Interviewer: The target is a TetR family transcriptional regulator C-terminal domain-containing protein from Pseudonocardia.

Target sequence: MRSWEFFEQEPYPLRLDSLESLERWRDVVVRRVRERYDDRVGEGTAAGESVGRTDPERSSLPDVSLRTWYFCLMAGLSRMRERGELRPEADPAALATGIIAAVEGGYLLARAARSVRPMELAFDMALEHVRYFAEPLA

Starting minibinder: MEKEEMERLFKETLREMMEFIRRVREENPENPERLERKVKKLMKMVIEAYADYSGLDPEVVEYMLDLVDEDDFAELEEFLRQ

Computed backbone of the complex, before any changes:
Amino acid sequence: MRSWEFFEQEPYPLRLDSLESLERWRDVVVRRVRERYDDRVGEGTAAGESVGRTDPERSSLPDVSLRTWYFCLMAGLSRMRERGELRPEADPAALATGIIAAVEGGYLLARAARSVRPMELAFDMALEHVRYFAEPLA
Amino acid sequence: MEKEEMERLFKETLREMMEFIRRVREENPENPERLERKVKKLMKMVIEAYADYSGLDPEVVEYMLDLVDEDDFAELEEFLRQ
Repeated sequence: MRSWEFFEQEPYPLRLDSLESLERWRDVVVRRVRERYDDRVGEGTAAGESVGRTDPERSSLPDVSLRTWYFCLMAGLSRMRERGELRPEADPAALATGIIAAVEGGYLLARAARSVRPMELAFDMALEHVRYFAEPLA
Repeated sequence: MEKEEMERLFKETLREMMEFIRRVREENPENPERLERKVKKLMKMVIEAYADYSGLDPEVVEYMLDLVDEDDFAELEEFLRQ
């Protein structure tokens, strides 16, 4: 299925405007990927989720989801910087892009490996990038 | 300046989502409701995120959310022009 479908099932709003909220979001994503790909007790329906880019309506929904999360991350990271949780030189667009790339790449690799581990590694690396700008310069 | 750019991104994002729903309805008249519901949920997330970022009046936020729920995209687009 589509990588972002998991987020449609969560209660809204999920505010992504603090390190704590990004960590909670990471936990939600990791849990969903584990349930889908790492736990074989379920049927593992992801096996049929290959390239389906020829259906315009279905191929466009992942783009809509990515745009949504990009905006939410942009808004949250910008607010974190505005209130001093991130250093002024933090670039919310770069941080948001890195998180989105980690989620997409982690999902792809987790599906291929049938393991949540690639998602954990990718997401944690993206969050370390955010934490770098949350720490004072030495 | 950053606030103006965030407002522009907000409006652009919502307009693209409304355009996507319009295309879904035109191209899949037999079963558009599931996809529409998914996109409307995402639109509401964008509105909520912008509200938190910008500090919009809760009544303005509720108005926009109601317009999404009621499918009043013509009115929502007009509101966004303000």

Designer: All structures and changes in binding here are computed, not measured.

Interviewer: Binder M6 rests against target F71, M74 and A75, while binder D52 forms a salt bridge with target R15 and a backbone hydrogen bond to R79. Should M to G at position 6 with D to Y at position 52 be avoided?

Designer: Yes, predicted binding drops sharply. No reliable complex emerges. Glycine may empty a hydrophobic contact and loosen the first helix, but either substitution could be responsible.

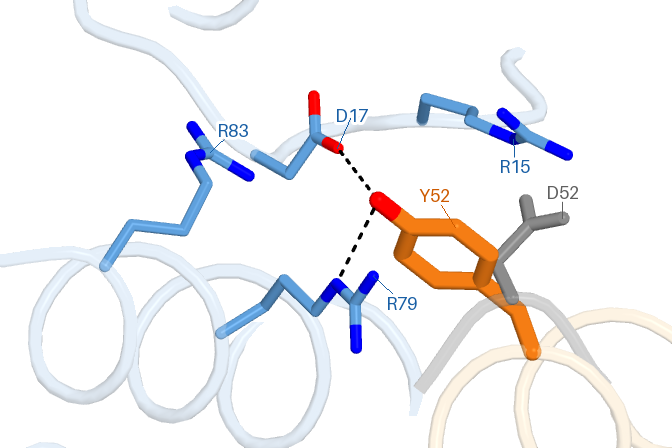
D to Y at position 52 near target R15 and R79, with the old side chain gray, the new orange and target residues blue. Throughout, dashed lines are the polar contacts of just the one model drawn; the discussion ignores those that don't recur across predictions.

Interviewer: Binder M45 lies against target T68 and W69. Is M to R at position 45 worse than the baseline?

Designer: No, it is predicted to be equivalent, so methionine stays. Arginine keeps only the W69 contact, its long stem probably standing in for methionine.

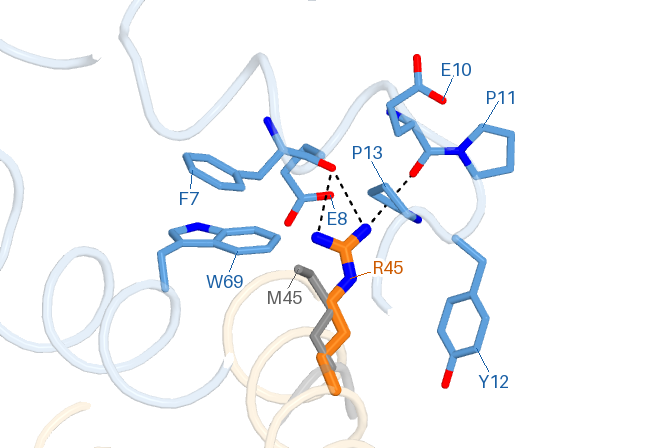
M to R at position 45, near target E8, E10 and W69.

Interviewer: Binder E27 has no stable contact, and E48 grazes target P13. What happens with E to I at position 27 plus E to L at position 48?

Designer: Predicted affinity falls. Leucine reaches target L14 and R15, but binder F20 loses target S60 and binder M45 loses target T68. Those losses may outweigh the gain.

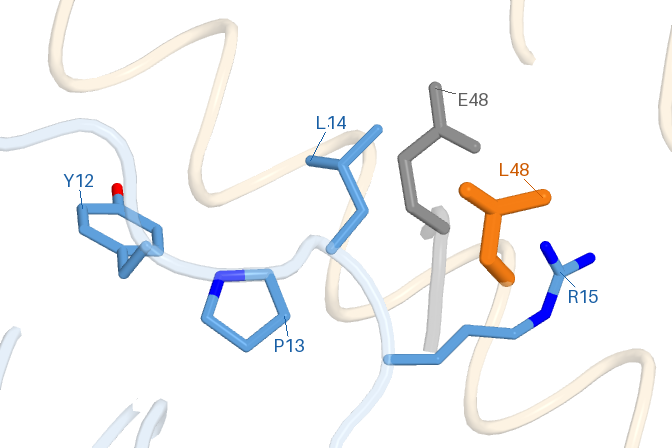
E to L at position 48, near target P13, L14 and R15.

Interviewer: Binder F20 touches target S60 and V64, while binder V24 has no lasting partner. Would ordering F to Y at position 20 with V to I at position 24 give me a better binder?

Designer: No, a worse one is expected. Tyrosine keeps V64 and trades S60 for target L61, while binder M45 loses target T68. Extra bulk at either position may shift the fit.

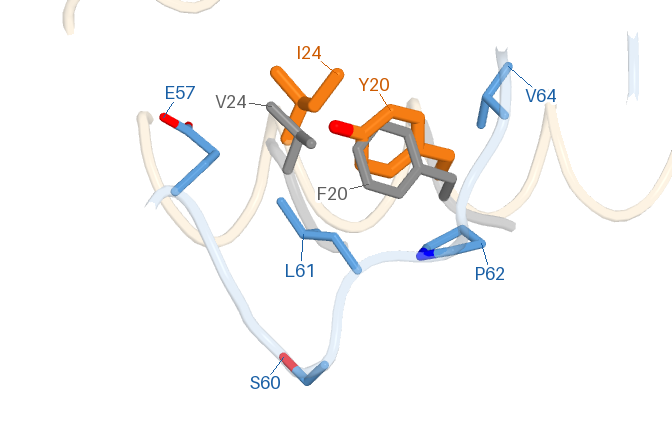
F to Y at position 20 and V to I at position 24, near target S60, L61 and V64.

Interviewer: Binder L42 sits against target V64 and T68, and binder D52 pairs with target R15. Will L to K at position 42 with D to A at position 52 engage the target more strongly?

Designer: Yes, more strongly in the prediction, and both enter the baseline. Lysine keeps leucine's contacts, adds target S65 and forms a salt bridge with target E8. Alanine gives up its salt bridge but retains contact with R15 and the backbone bond to target R79. Lysine's greasy stem and charged tip seem well suited here, though neither substitution is isolated.

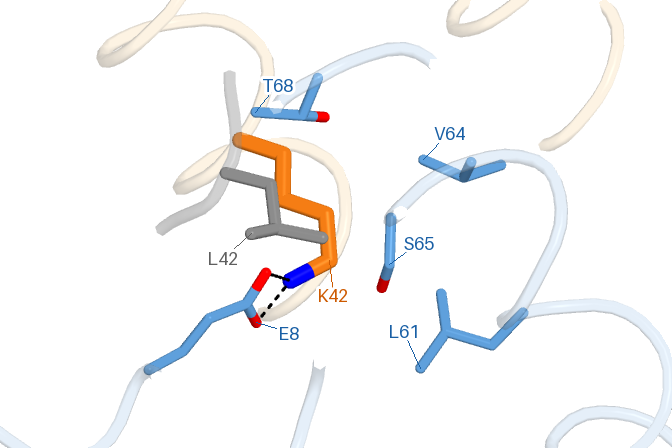
L to K at position 42, near target E8, V64, S65 and T68.

Interviewer: Binder V46, in the second helix, nestles against target T68 and F71. Should I avoid V to A at position 46?

Designer: Yes, modelled binding drops steeply. Alanine only skims F71, and binder M17 loses T68 too. Removing two methyl groups probably leaves a central cavity.

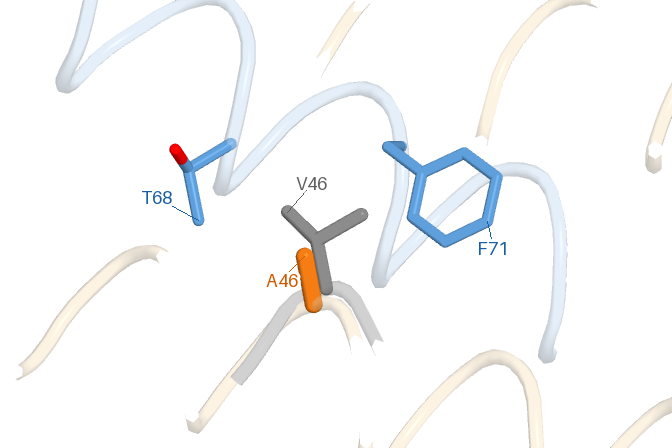
V to A at position 46, near target T68 and F71.

Interviewer: Binder V39 just brushes target L61 and V64. Is the candidate with V to S at position 39 a worse binder?

Designer: Yes, it is predicted to be worse. Serine holds no contact, and binder M17 and F20 lose target T68 and S60, respectively. Valine may support the surrounding packing in a way that small, polar serine cannot.

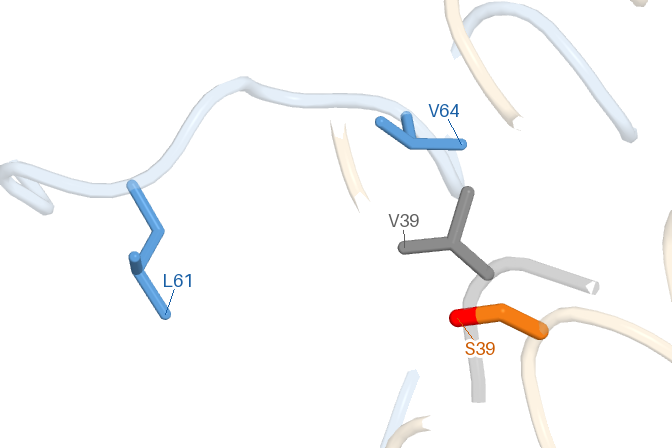
V to S at position 39, near target L61 and V64.

Interviewer: Binder A52 meets target R15 and R79. Binder Y53 lies across target A75, S78, R79 and E82, hydrogen bonding to E82. What happens with A to F at position 52 plus Y to I at position 53?

Designer: Computed affinity falls a long way. Phenylalanine touches only R79 and isoleucine only A75, with both hydrogen bonds gone. Losing tyrosine's reach, crowding position 52, or both could explain it.

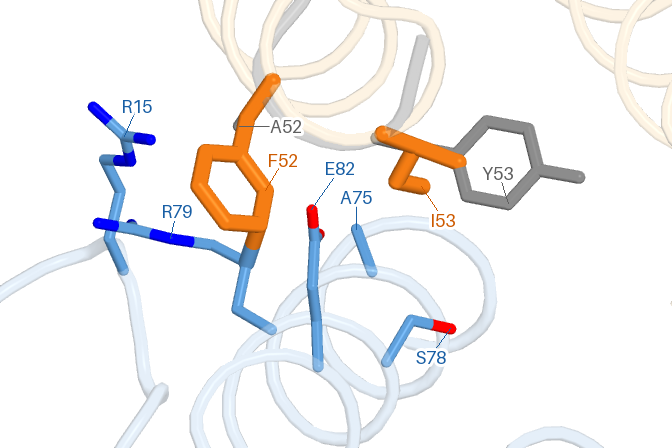
A to F at position 52 and Y to I at position 53 near target R15, A75, R79 and E82, with the old binder overlaid on the new pose.

Interviewer: Binder M17, in the first helix, contacts target V64 and T68. Would M to H at position 17 give me a better binder?

Designer: Yes, a better one is predicted, and it joins the baseline. Histidine keeps both contacts, adds target R67 and hydrogen bonds to T68. Binder T13 also gains target F71. The ring likely suits this partly polar patch because it can both pack and partner threonine's hydroxyl.

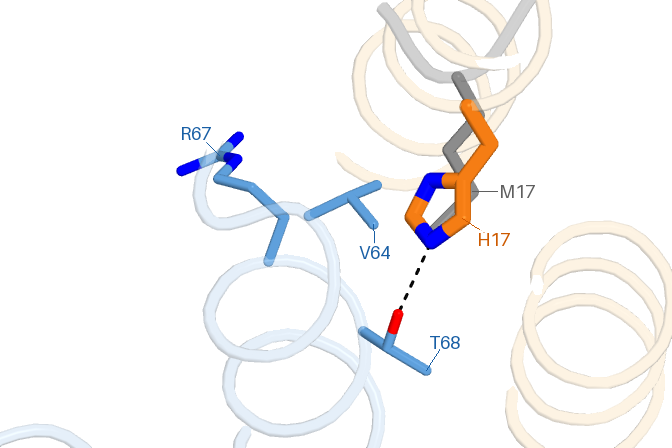
M to H at position 17, near target V64, R67 and T68.

Interviewer: Binder T13 now touches target F71, while the binder's loop residue N31 has no regular contact. Will T to I at position 13 with N to D at position 31 strengthen binding?

Designer: No, predicted binding weakens. Aspartate remains unengaged. Isoleucine adds target R67, which binder H17 loses, so the two may compete, although this pair cannot settle the cause.

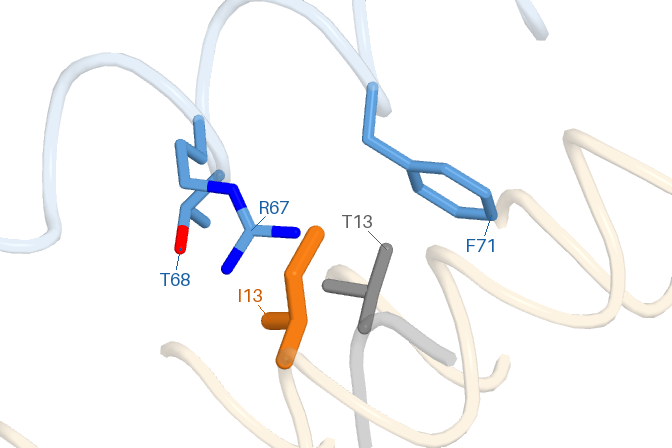
T to I at position 13, near target R67, T68 and F71.

Interviewer: Binder E48 has no persistent contact in this baseline, and T13 meets target F71. Should T to I at position 13 with E to N at position 48 be avoided?

Designer: Yes, computed binding drops. Isoleucine keeps F71 and asparagine finds no partner. Binder K3 loses its salt bridge to target E82, and binder L9 loses target M74, suggesting that the first helix shifts.

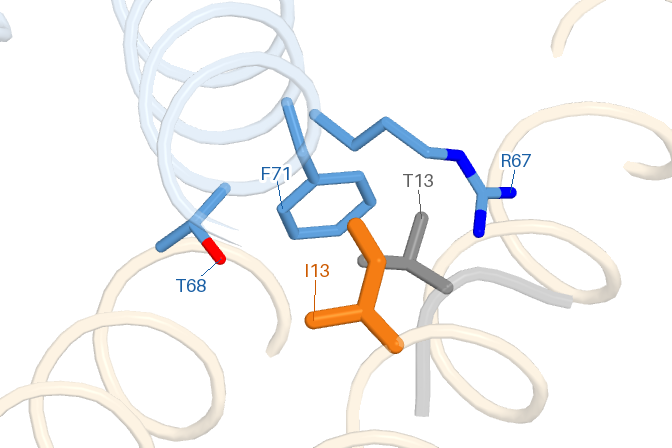
T to I at position 13, beside target R67, T68 and F71.

Interviewer: Neither binder E48 nor P58, in the third helix, holds on to the target. Is E to N at position 48 with P to E at position 58 worse than the baseline?

Designer: No, it is modelled as equivalent, and neither is kept. Both new residues stay unengaged, which probably explains the tolerance.

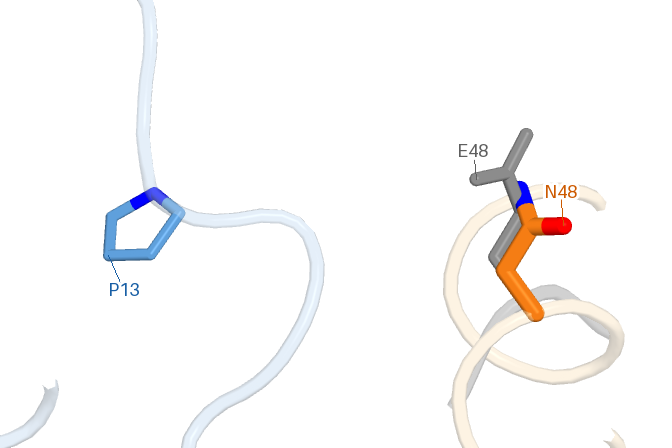
E to N at position 48, near target P13.

Interviewer: Binder V46 contacts target T68 and F71, while binder E48 is free. What happens with V to A at position 46 plus E to N at position 48?

Designer: Predicted affinity plunges. Alanine keeps F71 but loses T68, and asparagine grazes target R15. Since asparagine is tolerated in the previous candidate, alanine is the likelier cause.

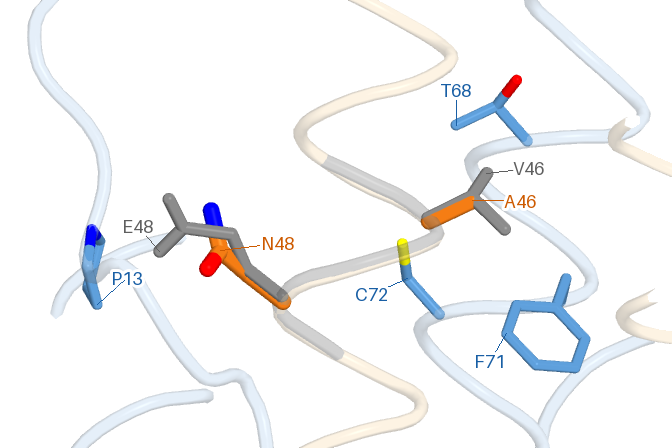
V to A at position 46 and E to N at position 48, near target P13, T68 and F71.

Interviewer: Would ordering T to I at position 13 alone, where threonine touches target F71, improve the binder?

Designer: No, it is expected to bind worse. Isoleucine adds target R67, which also pairs with binder E12, but binder K3, L9 and H17 lose target E82, M74 and R67, respectively. The larger side chain apparently unsettles the first helix, which could account for both earlier pairings.

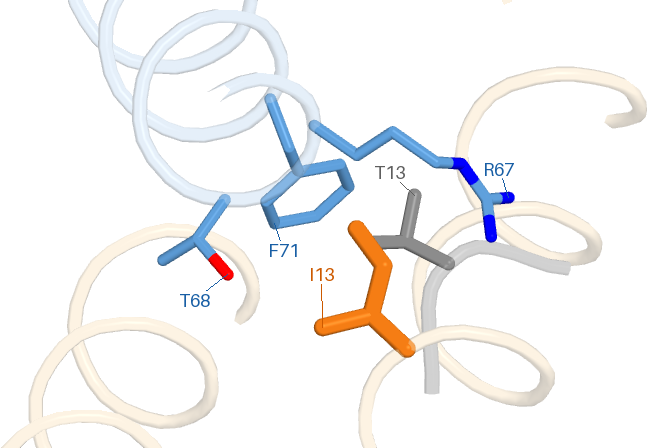
T to I at position 13, with target R67, T68 and F71.

Interviewer: Binder K38 hardly reaches target E5. Will K to R at position 38 grip the target more strongly?

Designer: No, about as strongly by prediction, so lysine stays. Arginine forms a salt bridge with E5, while binder K42 loses target V64. The changes may cancel, or a peripheral salt bridge may be worth little.

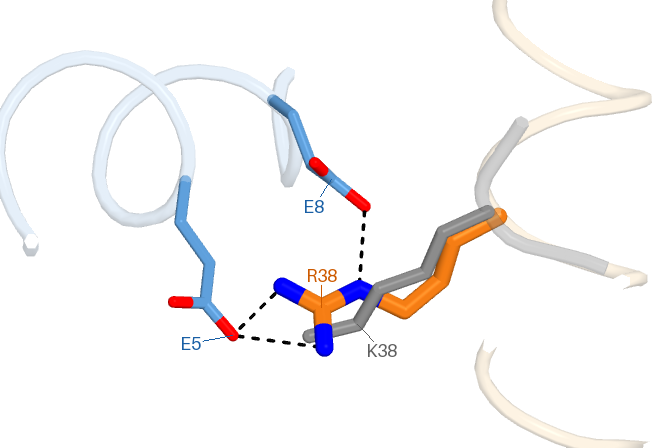
K to R at position 38, near target E5 and E8.

Interviewer: In the baseline carrying H17, binder V46 still meets target T68 and F71. Should V to A at position 46 alone be avoided here?

Designer: Yes, predicted binding drops heavily. Alanine retains only F71, and binder L9, T13 and H17 lose target M74, F71 and R67, respectively. Valine seems to help seat both helices.

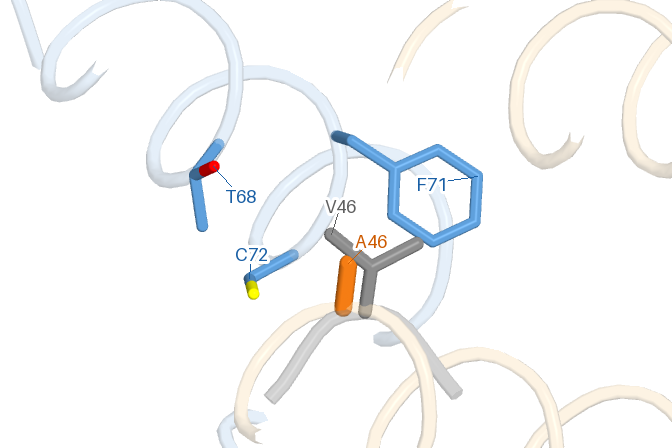
V to A at position 46, near target T68, F71 and C72.

Interviewer: Binder Y50 leans on target F71. Is the candidate with Y to V at position 50 worse?

Designer: Yes, far worse in the prediction, with no dependable pose from which to read contacts. Valine is probably too short to replace the ring contact, and it is also less comfortable in helices.

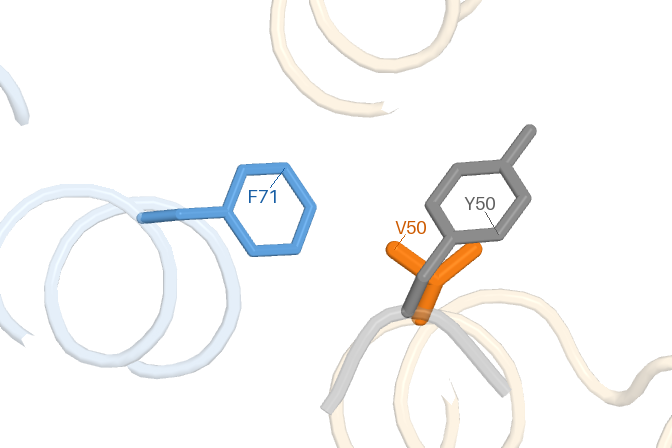
Y to V at position 50 near target F71, with the candidate overlaid on the earlier pose.

Interviewer: Binder T13 touches target F71, and binder K41 hydrogen bonds to the backbone of target E8. What happens with T to I at position 13 plus K to G at position 41?

Designer: Modelled affinity falls sharply. Isoleucine again gains target R67 as other first-helix contacts disappear, and glycine loses the E8 bond. The drop exceeds that for isoleucine alone, suggesting a cost from the missing bond or a floppier helix.

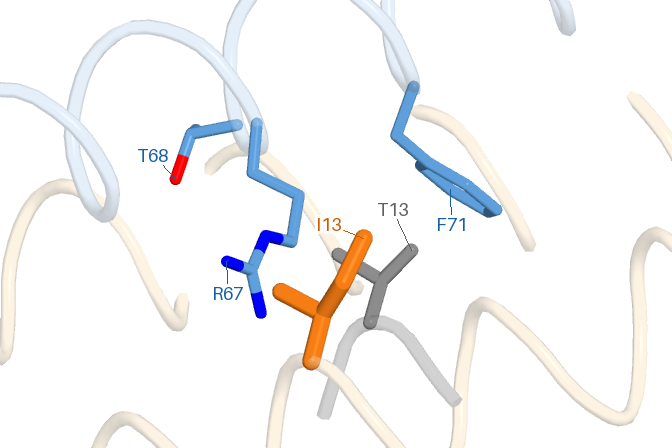
T to I at position 13, alongside target R67, T68 and F71.

Interviewer: Which design comes out best?

Designer: The one with L to K at position 42, D to A at position 52 and M to H at position 17. It is predicted to bind far better than the start, with a confidently modelled interface.

Its sequence: MEKEEMERLFKETLREHMEFIRRVREENPENPERLERKVKKKMKMVIEAYAAYSGLDPEVVEYMLDLVDEDDFAELEEFLRQ

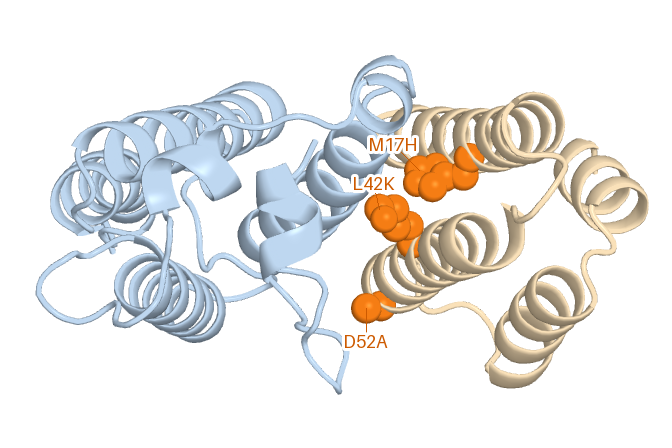
The final complex, with the target pale blue, the binder pale orange and the substituted side chains as orange spheres.

Interviewer: What does this target want from a binder?

Designer: The predictions favor enclosing target F71 with binder M6, L9, F10, T13, V46, A49 and Y50. Single substitutions support valine at 46, an aromatic ring at 50 and the smaller threonine at 13.

Around that core, they favor side chains that both pack and make polar bonds: binder H17 with target T68 and, on evidence from paired substitutions, binder K42 with target E8 and binder Y53 with target E82. Alanine suffices at binder position 52.

They disfavor shrinking binder positions 46 or 50, isoleucine at 13, serine at 39 and probably glycine in the contacting helices. Added contacts at the rim bring no dependable predicted gain.